The target was the lysozyme inhibitor LprI N-terminal domain-containing protein from Pseudomonadota.

Target sequence: MLVAIPNSAAYAQSCARSDFEAVVDDAAEALRQLNAQNKPVFQELLRTLKDKRGWDHDVYLREATPFVQDEKIDTLDQRSQDLLTDIATLGEEGTAAPTPDCALLAELRKRMQELVAAQTAKWEYMFTKLRTEIDK

Starting nanobody, numbered sequentially along the chain: EVQLVESGGGLVQAGGSLRLSCVASGITNPLKSPAWYRQPPGNERDWVATILYFLTLYADSVKGRFTVSRDNAKNTLYLQMNSLEPEDTATYYCWDNERKIWGQGTLVTVSS

This is the structural model for those sequences.
Amino acid sequence: MLVAIPNSAAYAQSCARSDFEAVVDDAAEALRQLNAQNKPVFQELLRTLKDKRGWDHDVYLREATPFVQDEKIDTLDQRSQDLLTDIATLGEEGTAAPTPDCALLAELRKRMQELVAAQTAKWEYMFTKLRTEIDK
Amino acid sequence: EVQLVESGGGLVQAGGSLRLSCVASGITNPLKSPAWYRQPPGNERDWVATILYFLTLYADSVKGRFTVSRDNAKNTLYLQMNSLEPEDTATYYCWDNERKIWGQGTLVTVSS
Repeated sequence: MLVAIPNSAAYAQSCARSDFEAVVDDAAEALRQLNAQNKPVFQELLRTLKDKRGWDHDVYLREATPFVQDEKIDTLDQRSQDLLTDIATLGEEGTAAPTPDCALLAELRKRMQELVAAQTAKWEYMFTKLRTEIDK
Repeated sequence: EVQLVESGGGLVQAGGSLRLSCVASGITNPLKSPAWYRQPPGNERDWVATILYFLTLYADSVKGRFTVSRDNAKNTLYLQMNSLEPEDTATYYCWDNERKIWGQGTLVTVSS
């Protein structure tokens, strides 16, 4: 959702020390927004499935688990954690440098885009898996 | 030895709010799927809310009024209860599904 944030810096290709901190902050905000948009909708779909199947709470919690925890979700979350670590490390390196390293800033922005893409792919996978089960 | 200790119960008027806490001691890792249950006087324990990984799931009777959350740095599970009704009167228990242990409970009384 936040992959293509328009900004006037596209004209100037801003590269200042403060841009390194901004990328880190933007990454955190992008994740917050993605979760805020998807989590409530997903939870309502889970409730729809529960109601359709007539599950009591024990069955509901057991049957809900594979929709939020499986090997693919784990892989995407681990990739996201690795990207967050890289973003923090490169951001710190960039703000500590004597002069702004614009190639490093570009790499940092690429890692932020990859992070948003990984979490978007996770939500899309989760929704597809759940909607498929609901339609049965 | 893992122990769960609930607190925050008390007497509150209908329409009021209350926040329950459950502190987990003796753990080295955060609880994975902690839950709140409640036992109305003379009745069985009923499920209230669960944190399931990054999701928060609620019983129909409390959805929209109660919010479950946690602070892993403090090993504490919370239940924010808003718009309380007399039917919410119960002893509230924290549940660790992984270790199959209950807390001691905290009494919530909602007067009309």

Every structure and effect reported here comes from computation, not measurement.

Carrying S33Y, the binder was predicted to interact with the target more weakly than the starting design, which remained the reference. S33, in CDR1, had no steady contact, and the much larger tyrosine only grazed target T65. Meanwhile, binder W47 lost its packing against target Y60, suggesting that the ring disturbed the fit for little in return.

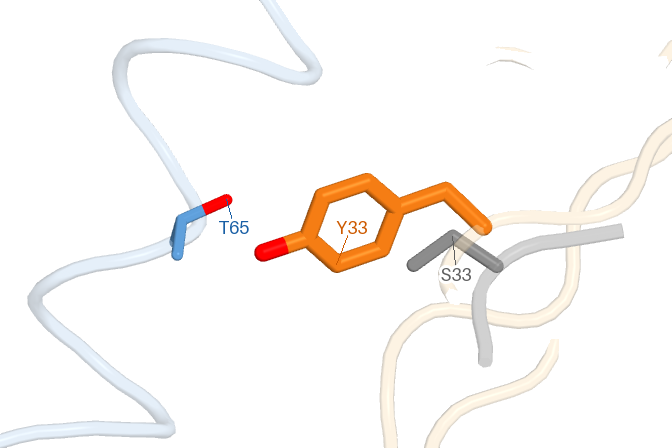
S33Y beside target T65, with the old side chain in gray, the new one in orange and target residues in blue. Each close-up shows one of several predicted models, with close polar atoms joined by dashes; the text goes by what most predictions agree on, which may be fewer bonds.

With T56E, predicted binding went up, and this design became the reference. In CDR2, glutamate kept the backbone hydrogen bond that threonine had made to target Q43 and added a salt bridge to target K39. Binder L55 also began to pack against K39, while binder Y53 lost contact with target V68. A longer, negatively charged side chain reaching the lysine was the likely source of the gain.

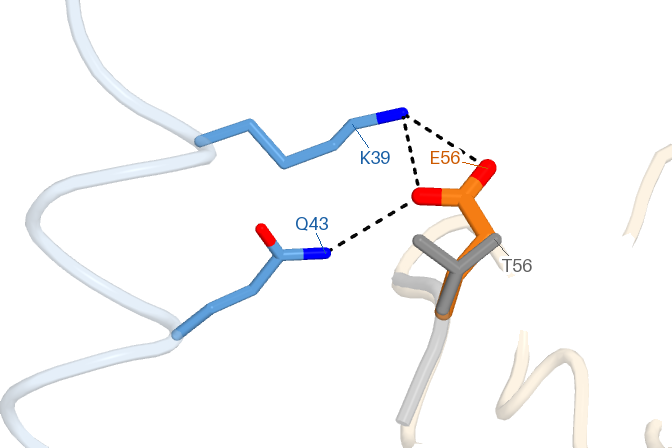
T56E with target K39 and Q43.

The modelled interface for S33Y, now added on top of E56, was worse than that of the reference, and the swap was dropped. Tyrosine again made only a glancing contact with target T65, where serine had made no steady one. This time binder W47 lost target L61. In both backgrounds, a bulky residue at 33 appeared to cost this framework tryptophan some of its packing.

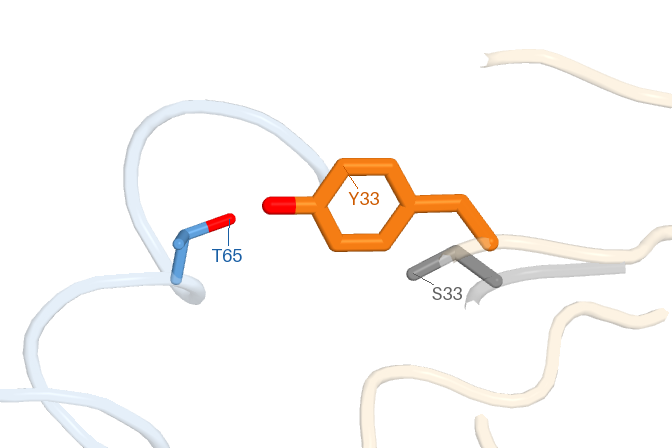
S33Y with target T65.

Carrying F54D+L55I, the binder formed a stronger predicted interaction than the reference, and both CDR2 swaps were carried forward. Aspartate kept the backbone hydrogen bond to target K39, but gave up the phenylalanine's packing on target V68, W123 and M126 and sat near the like charge of target D77. Isoleucine kept the leucine's contacts with target K39, F42 and V68, and traded Q43 for W123. Binder Y53 also regained V68.

The branched isoleucine may have suited this largely hydrophobic patch well enough to make the neighbouring ring unnecessary. Since the swaps came together, neither could be credited alone.

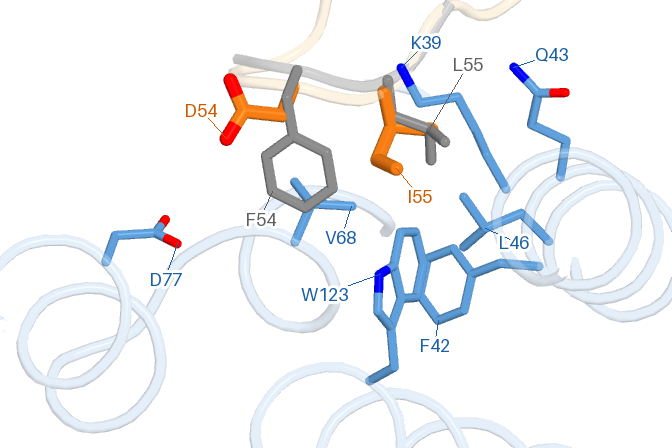
F54D+L55I among target K39, F42, Q43, L46, V68, D77 and W123.

When P34V was made, predicted binding stayed about level, so the reference was kept. Neither proline nor valine at this CDR1 position contacted the target steadily. Binder L52 picked up target T65, with no evident benefit.

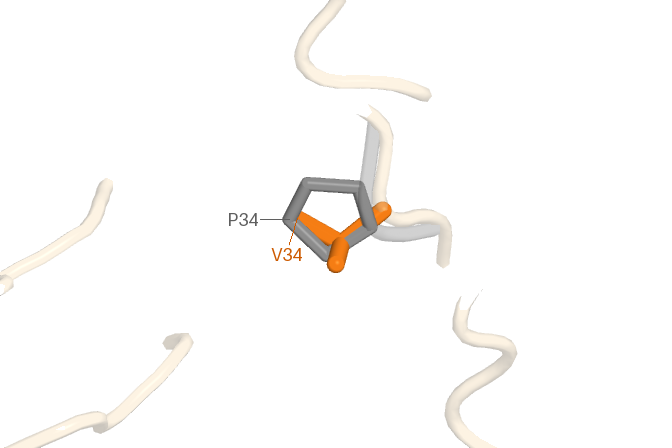
P34V, with no target residue close enough to draw.

The computed interface for N29G was about equal to that of the reference, and the swap was not kept. This CDR1 position had no steady contact before or after, which probably explains why removing its side chain mattered so little.

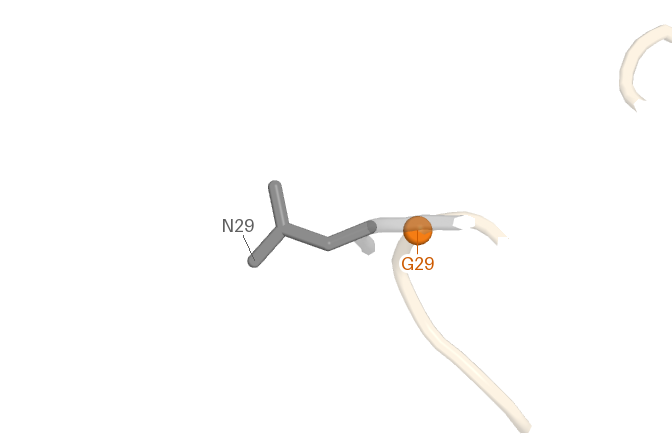
N29G, with no target residue within drawing range.

Carrying T28I+P34V, the binder roughly matched the reference in predicted binding, and neither swap was retained. Both CDR1 positions remained without steady contacts, so the hydrophobic side chains had nothing on the target to pack against. A hydrogen bond from binder Y37 to target H57, also seen in the starting design, reappeared without changing the outcome.

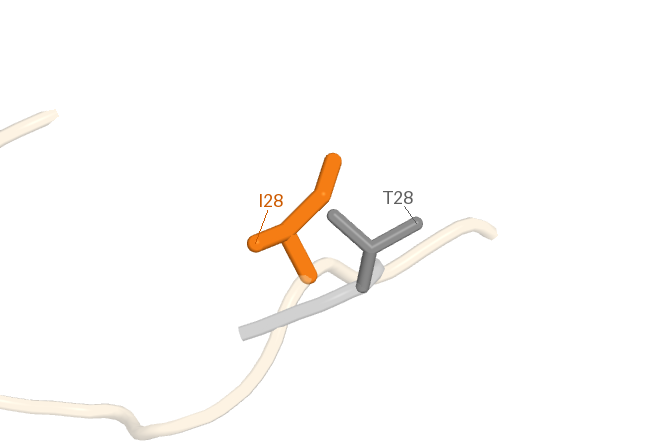
T28I, with no target residue near enough to show.

With L57W+Y58Q, predicted binding fell sharply, and the pair was discarded. In the reference, CDR2 residue L57 packed against target Y60 and L61, while Y58 made a backbone hydrogen bond to target R47. The variant could not be placed reliably on the target, so its contacts were unknown. Tryptophan may have been too large, or losing the tyrosine may have unsettled the binder's own structure; this step could not separate the two.

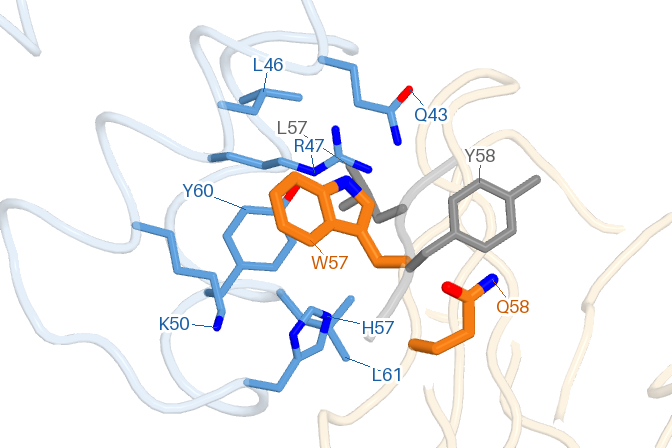
L57W+Y58Q with target Q43, L46, R47, K50, H57, Y60 and L61.

The predicted interface for L52Y was far worse than that of the reference, which stayed in place. L52, in CDR2, had rested against target A64 and V68, whereas the tyrosine variant had no dependable binding position. Those small nonpolar residues probably formed a close fit with leucine that left no room for a longer ring with a polar tip.

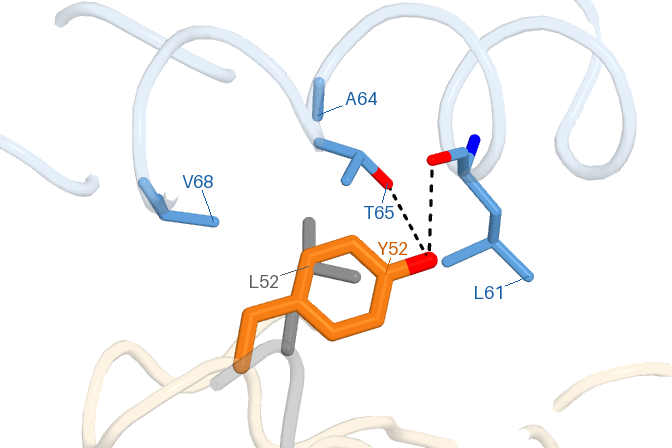
L52Y with target L61, A64, T65 and V68.

Carrying I55R+Y58F, the binder was predicted to interact far more weakly than the reference, and both swaps were dropped. I55 had packed against target K39, F42, V68 and W123, and Y58 had bonded to target R47 through the backbone. The model gave no trustworthy arrangement for the new complex. Arginine would bring a positive charge into a hydrophobic patch beside a lysine, a plausible cause, though loss of the tyrosine hydroxyl could not be ruled out.

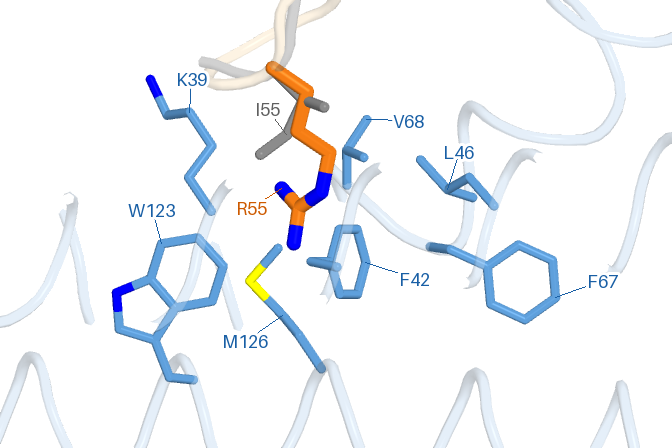
I55R, laid onto the earlier design's pose, with target K39, F42, L46, F67, V68, W123 and M126.

When L57E was made, predicted binding dropped steeply, leaving the reference unchanged. Leucine had packed on target Y60 and L61, and with glutamate the binder's placement became uncertain. Burying a carboxylate against these aromatic and aliphatic side chains would probably be costly. The residue that had helped at 56 thus fared very differently one position along.

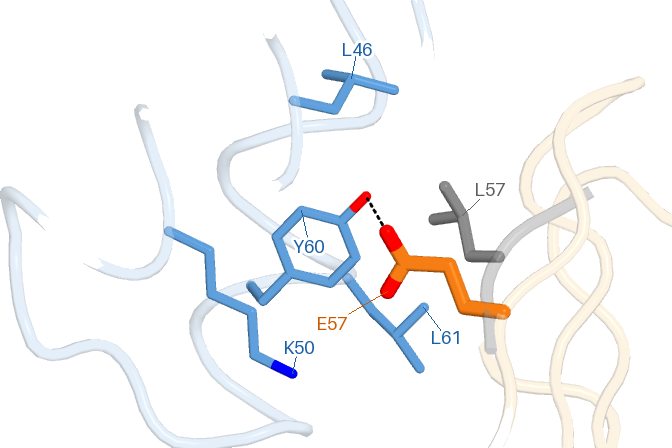
L57E with target L46, K50, Y60 and L61.

The modelled interface for D54S+K100N was on a par with the reference, and the pair was not adopted. Serine preserved the backbone hydrogen bond to target K39 and removed the negative charge near target D77. Position 100, in CDR3, had no steady contact as lysine or asparagine. Binder Y37 again bonded to target H57, but these changes brought no net gain.

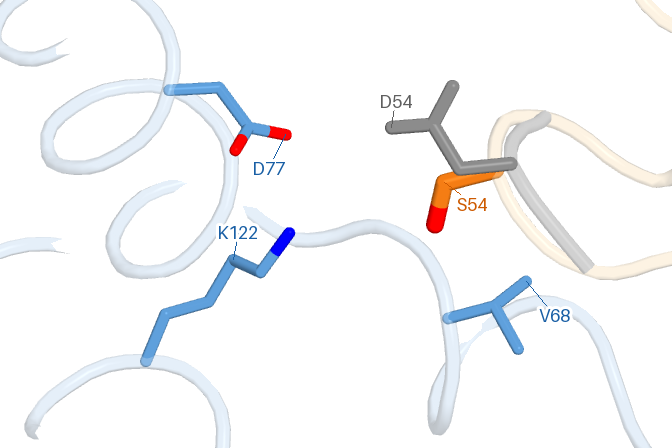
D54S with target V68, D77 and K122.

Carrying T28I alone, the binder had about the same predicted binding as the reference, which was retained. Neither threonine nor isoleucine engaged the target steadily, in keeping with the earlier step that paired this swap with P34V.

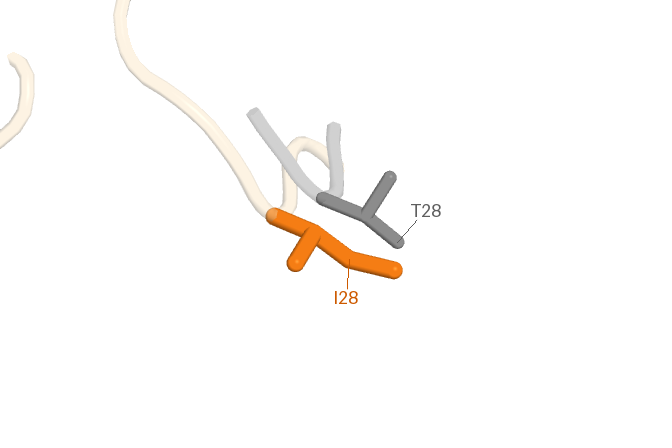
T28I, with no target residue close enough to draw.

With D54N, predicted binding stayed put, as did the reference. Asparagine is close to aspartate in shape but uncharged, so it removed the like-charge pairing with target D77 while keeping the backbone bond to target K39. That pairing apparently cost little.

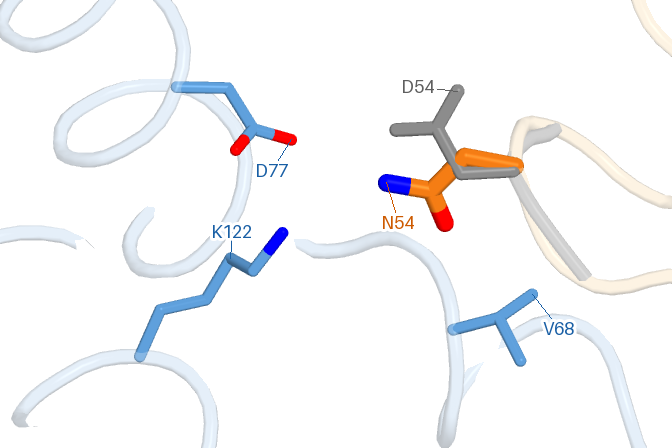
D54N with target V68, D77 and K122.

The computed interface for L57F was comparable to that of the reference, and leucine was kept. Phenylalanine held on to target Y60 and L61 and also reached L46 and A64. Elsewhere, binder L52 exchanged target A64 for T65, binder W47 lost target Y60, and binder Y53 lost target V68. The larger hydrophobic side chain seemed to fit, but to gain its contacts at its neighbours' expense.

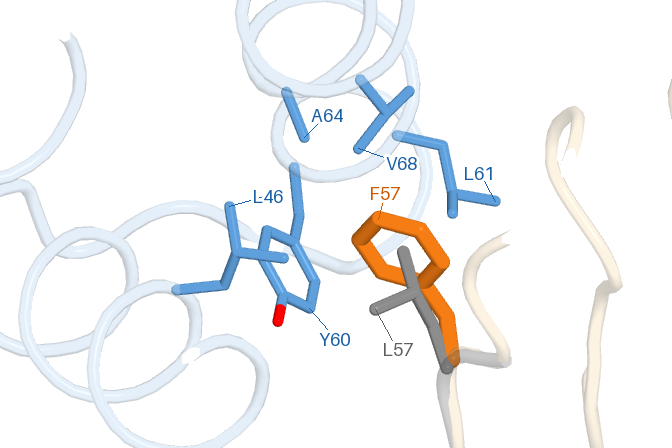
L57F with target L46, Y60, L61, A64 and V68.

Carrying D54S alone, the binder was again predicted to match the reference, and the swap was left out. The backbone bond to target K39 persisted, the charge near target D77 went, and binder Y37 bonded to target H57. With aspartate, asparagine and serine faring alike, position 54 appeared to contribute mainly through its backbone.

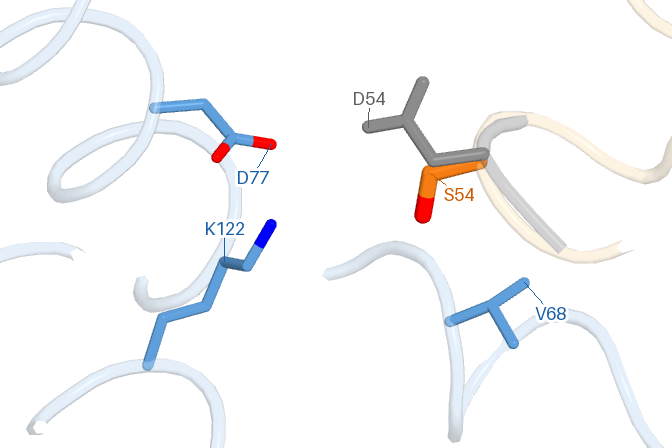
D54S with target V68, D77 and K122.

When Y53R+D54N was made, predicted binding held about steady, and the reference stood. In CDR2, arginine kept the tyrosine's packing on target V68 and Q69 and added salt bridges to target D74 and D77. Asparagine kept the backbone bond to target K39 and shed the charge near D77. The contacts did not explain why the new salt bridges brought no gain, although the cost of stripping water from charged groups can offset their attraction.

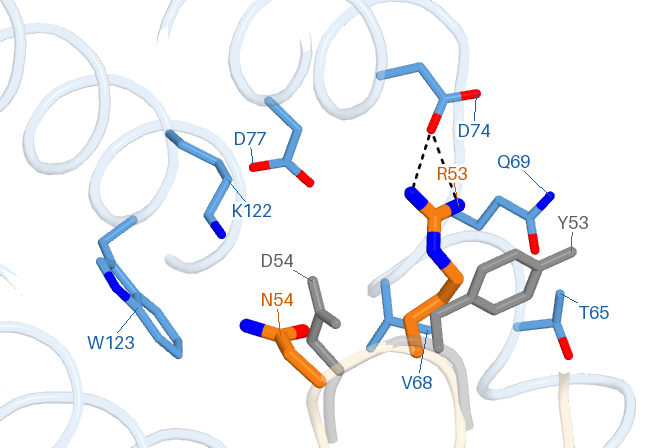
Y53R+D54N with target T65, V68, Q69, D74, D77, K122 and W123.

The best design overall carried F54D+L55I+T56E. It was predicted to bind far better than the starting nanobody, with a confidently modelled interface.

Final sequence: EVQLVESGGGLVQAGGSLRLSCVASGITNPLKSPAWYRQPPGNERDWVATILYDIELYADSVKGRFTVSRDNAKNTLYLQMNSLEPEDTATYYCWDNERKIWGQGTLVTVSS

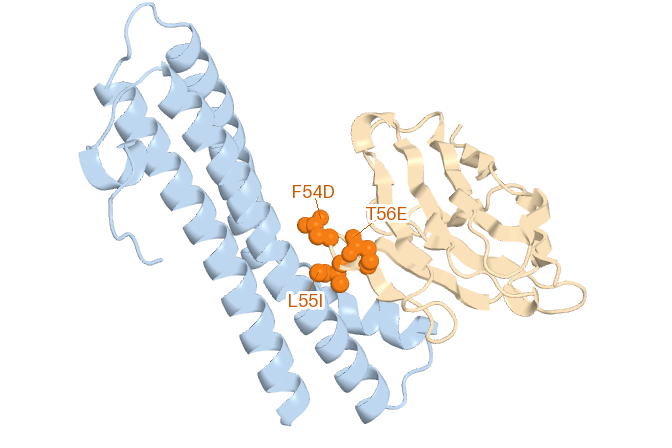
The whole final complex, with the target in pale blue, the binder in pale orange and the side chains that differ from the start as orange spheres.

Taken together, the predictions favored a binder that met the target's helices through CDR2 and nearby framework residues. They favored hydrophobic side chains at the centre: leucine at 52 against target A64 and V68, isoleucine at 55 against target K39, F42, V68 and W123, and leucine or phenylalanine at 57 against target Y60 and L61. Binder W47 and T50, never varied, added packing around target L61.

Among the polar contacts, the clearest preference was for glutamate at 56, paired with target K39. Backbone hydrogen bonds from binder positions 54, 56 and 58 held target K39, Q43 and R47, respectively. Framework residues D60 and K63, also never varied, formed salt bridges with target R47 and E44. Position 54 accepted any of the small polar residues tried, and 53 accepted arginine alongside N54.

The predictions disfavored tyrosine at 33 or 52 and a negative charge at 57. They also argued for caution with tryptophan at 57, arginine at 55 and replacement of Y58, although these were tested only in pairs. The swaps at 28, 29, 34 and 100, none of which contacted the target steadily, offered no predicted advantage.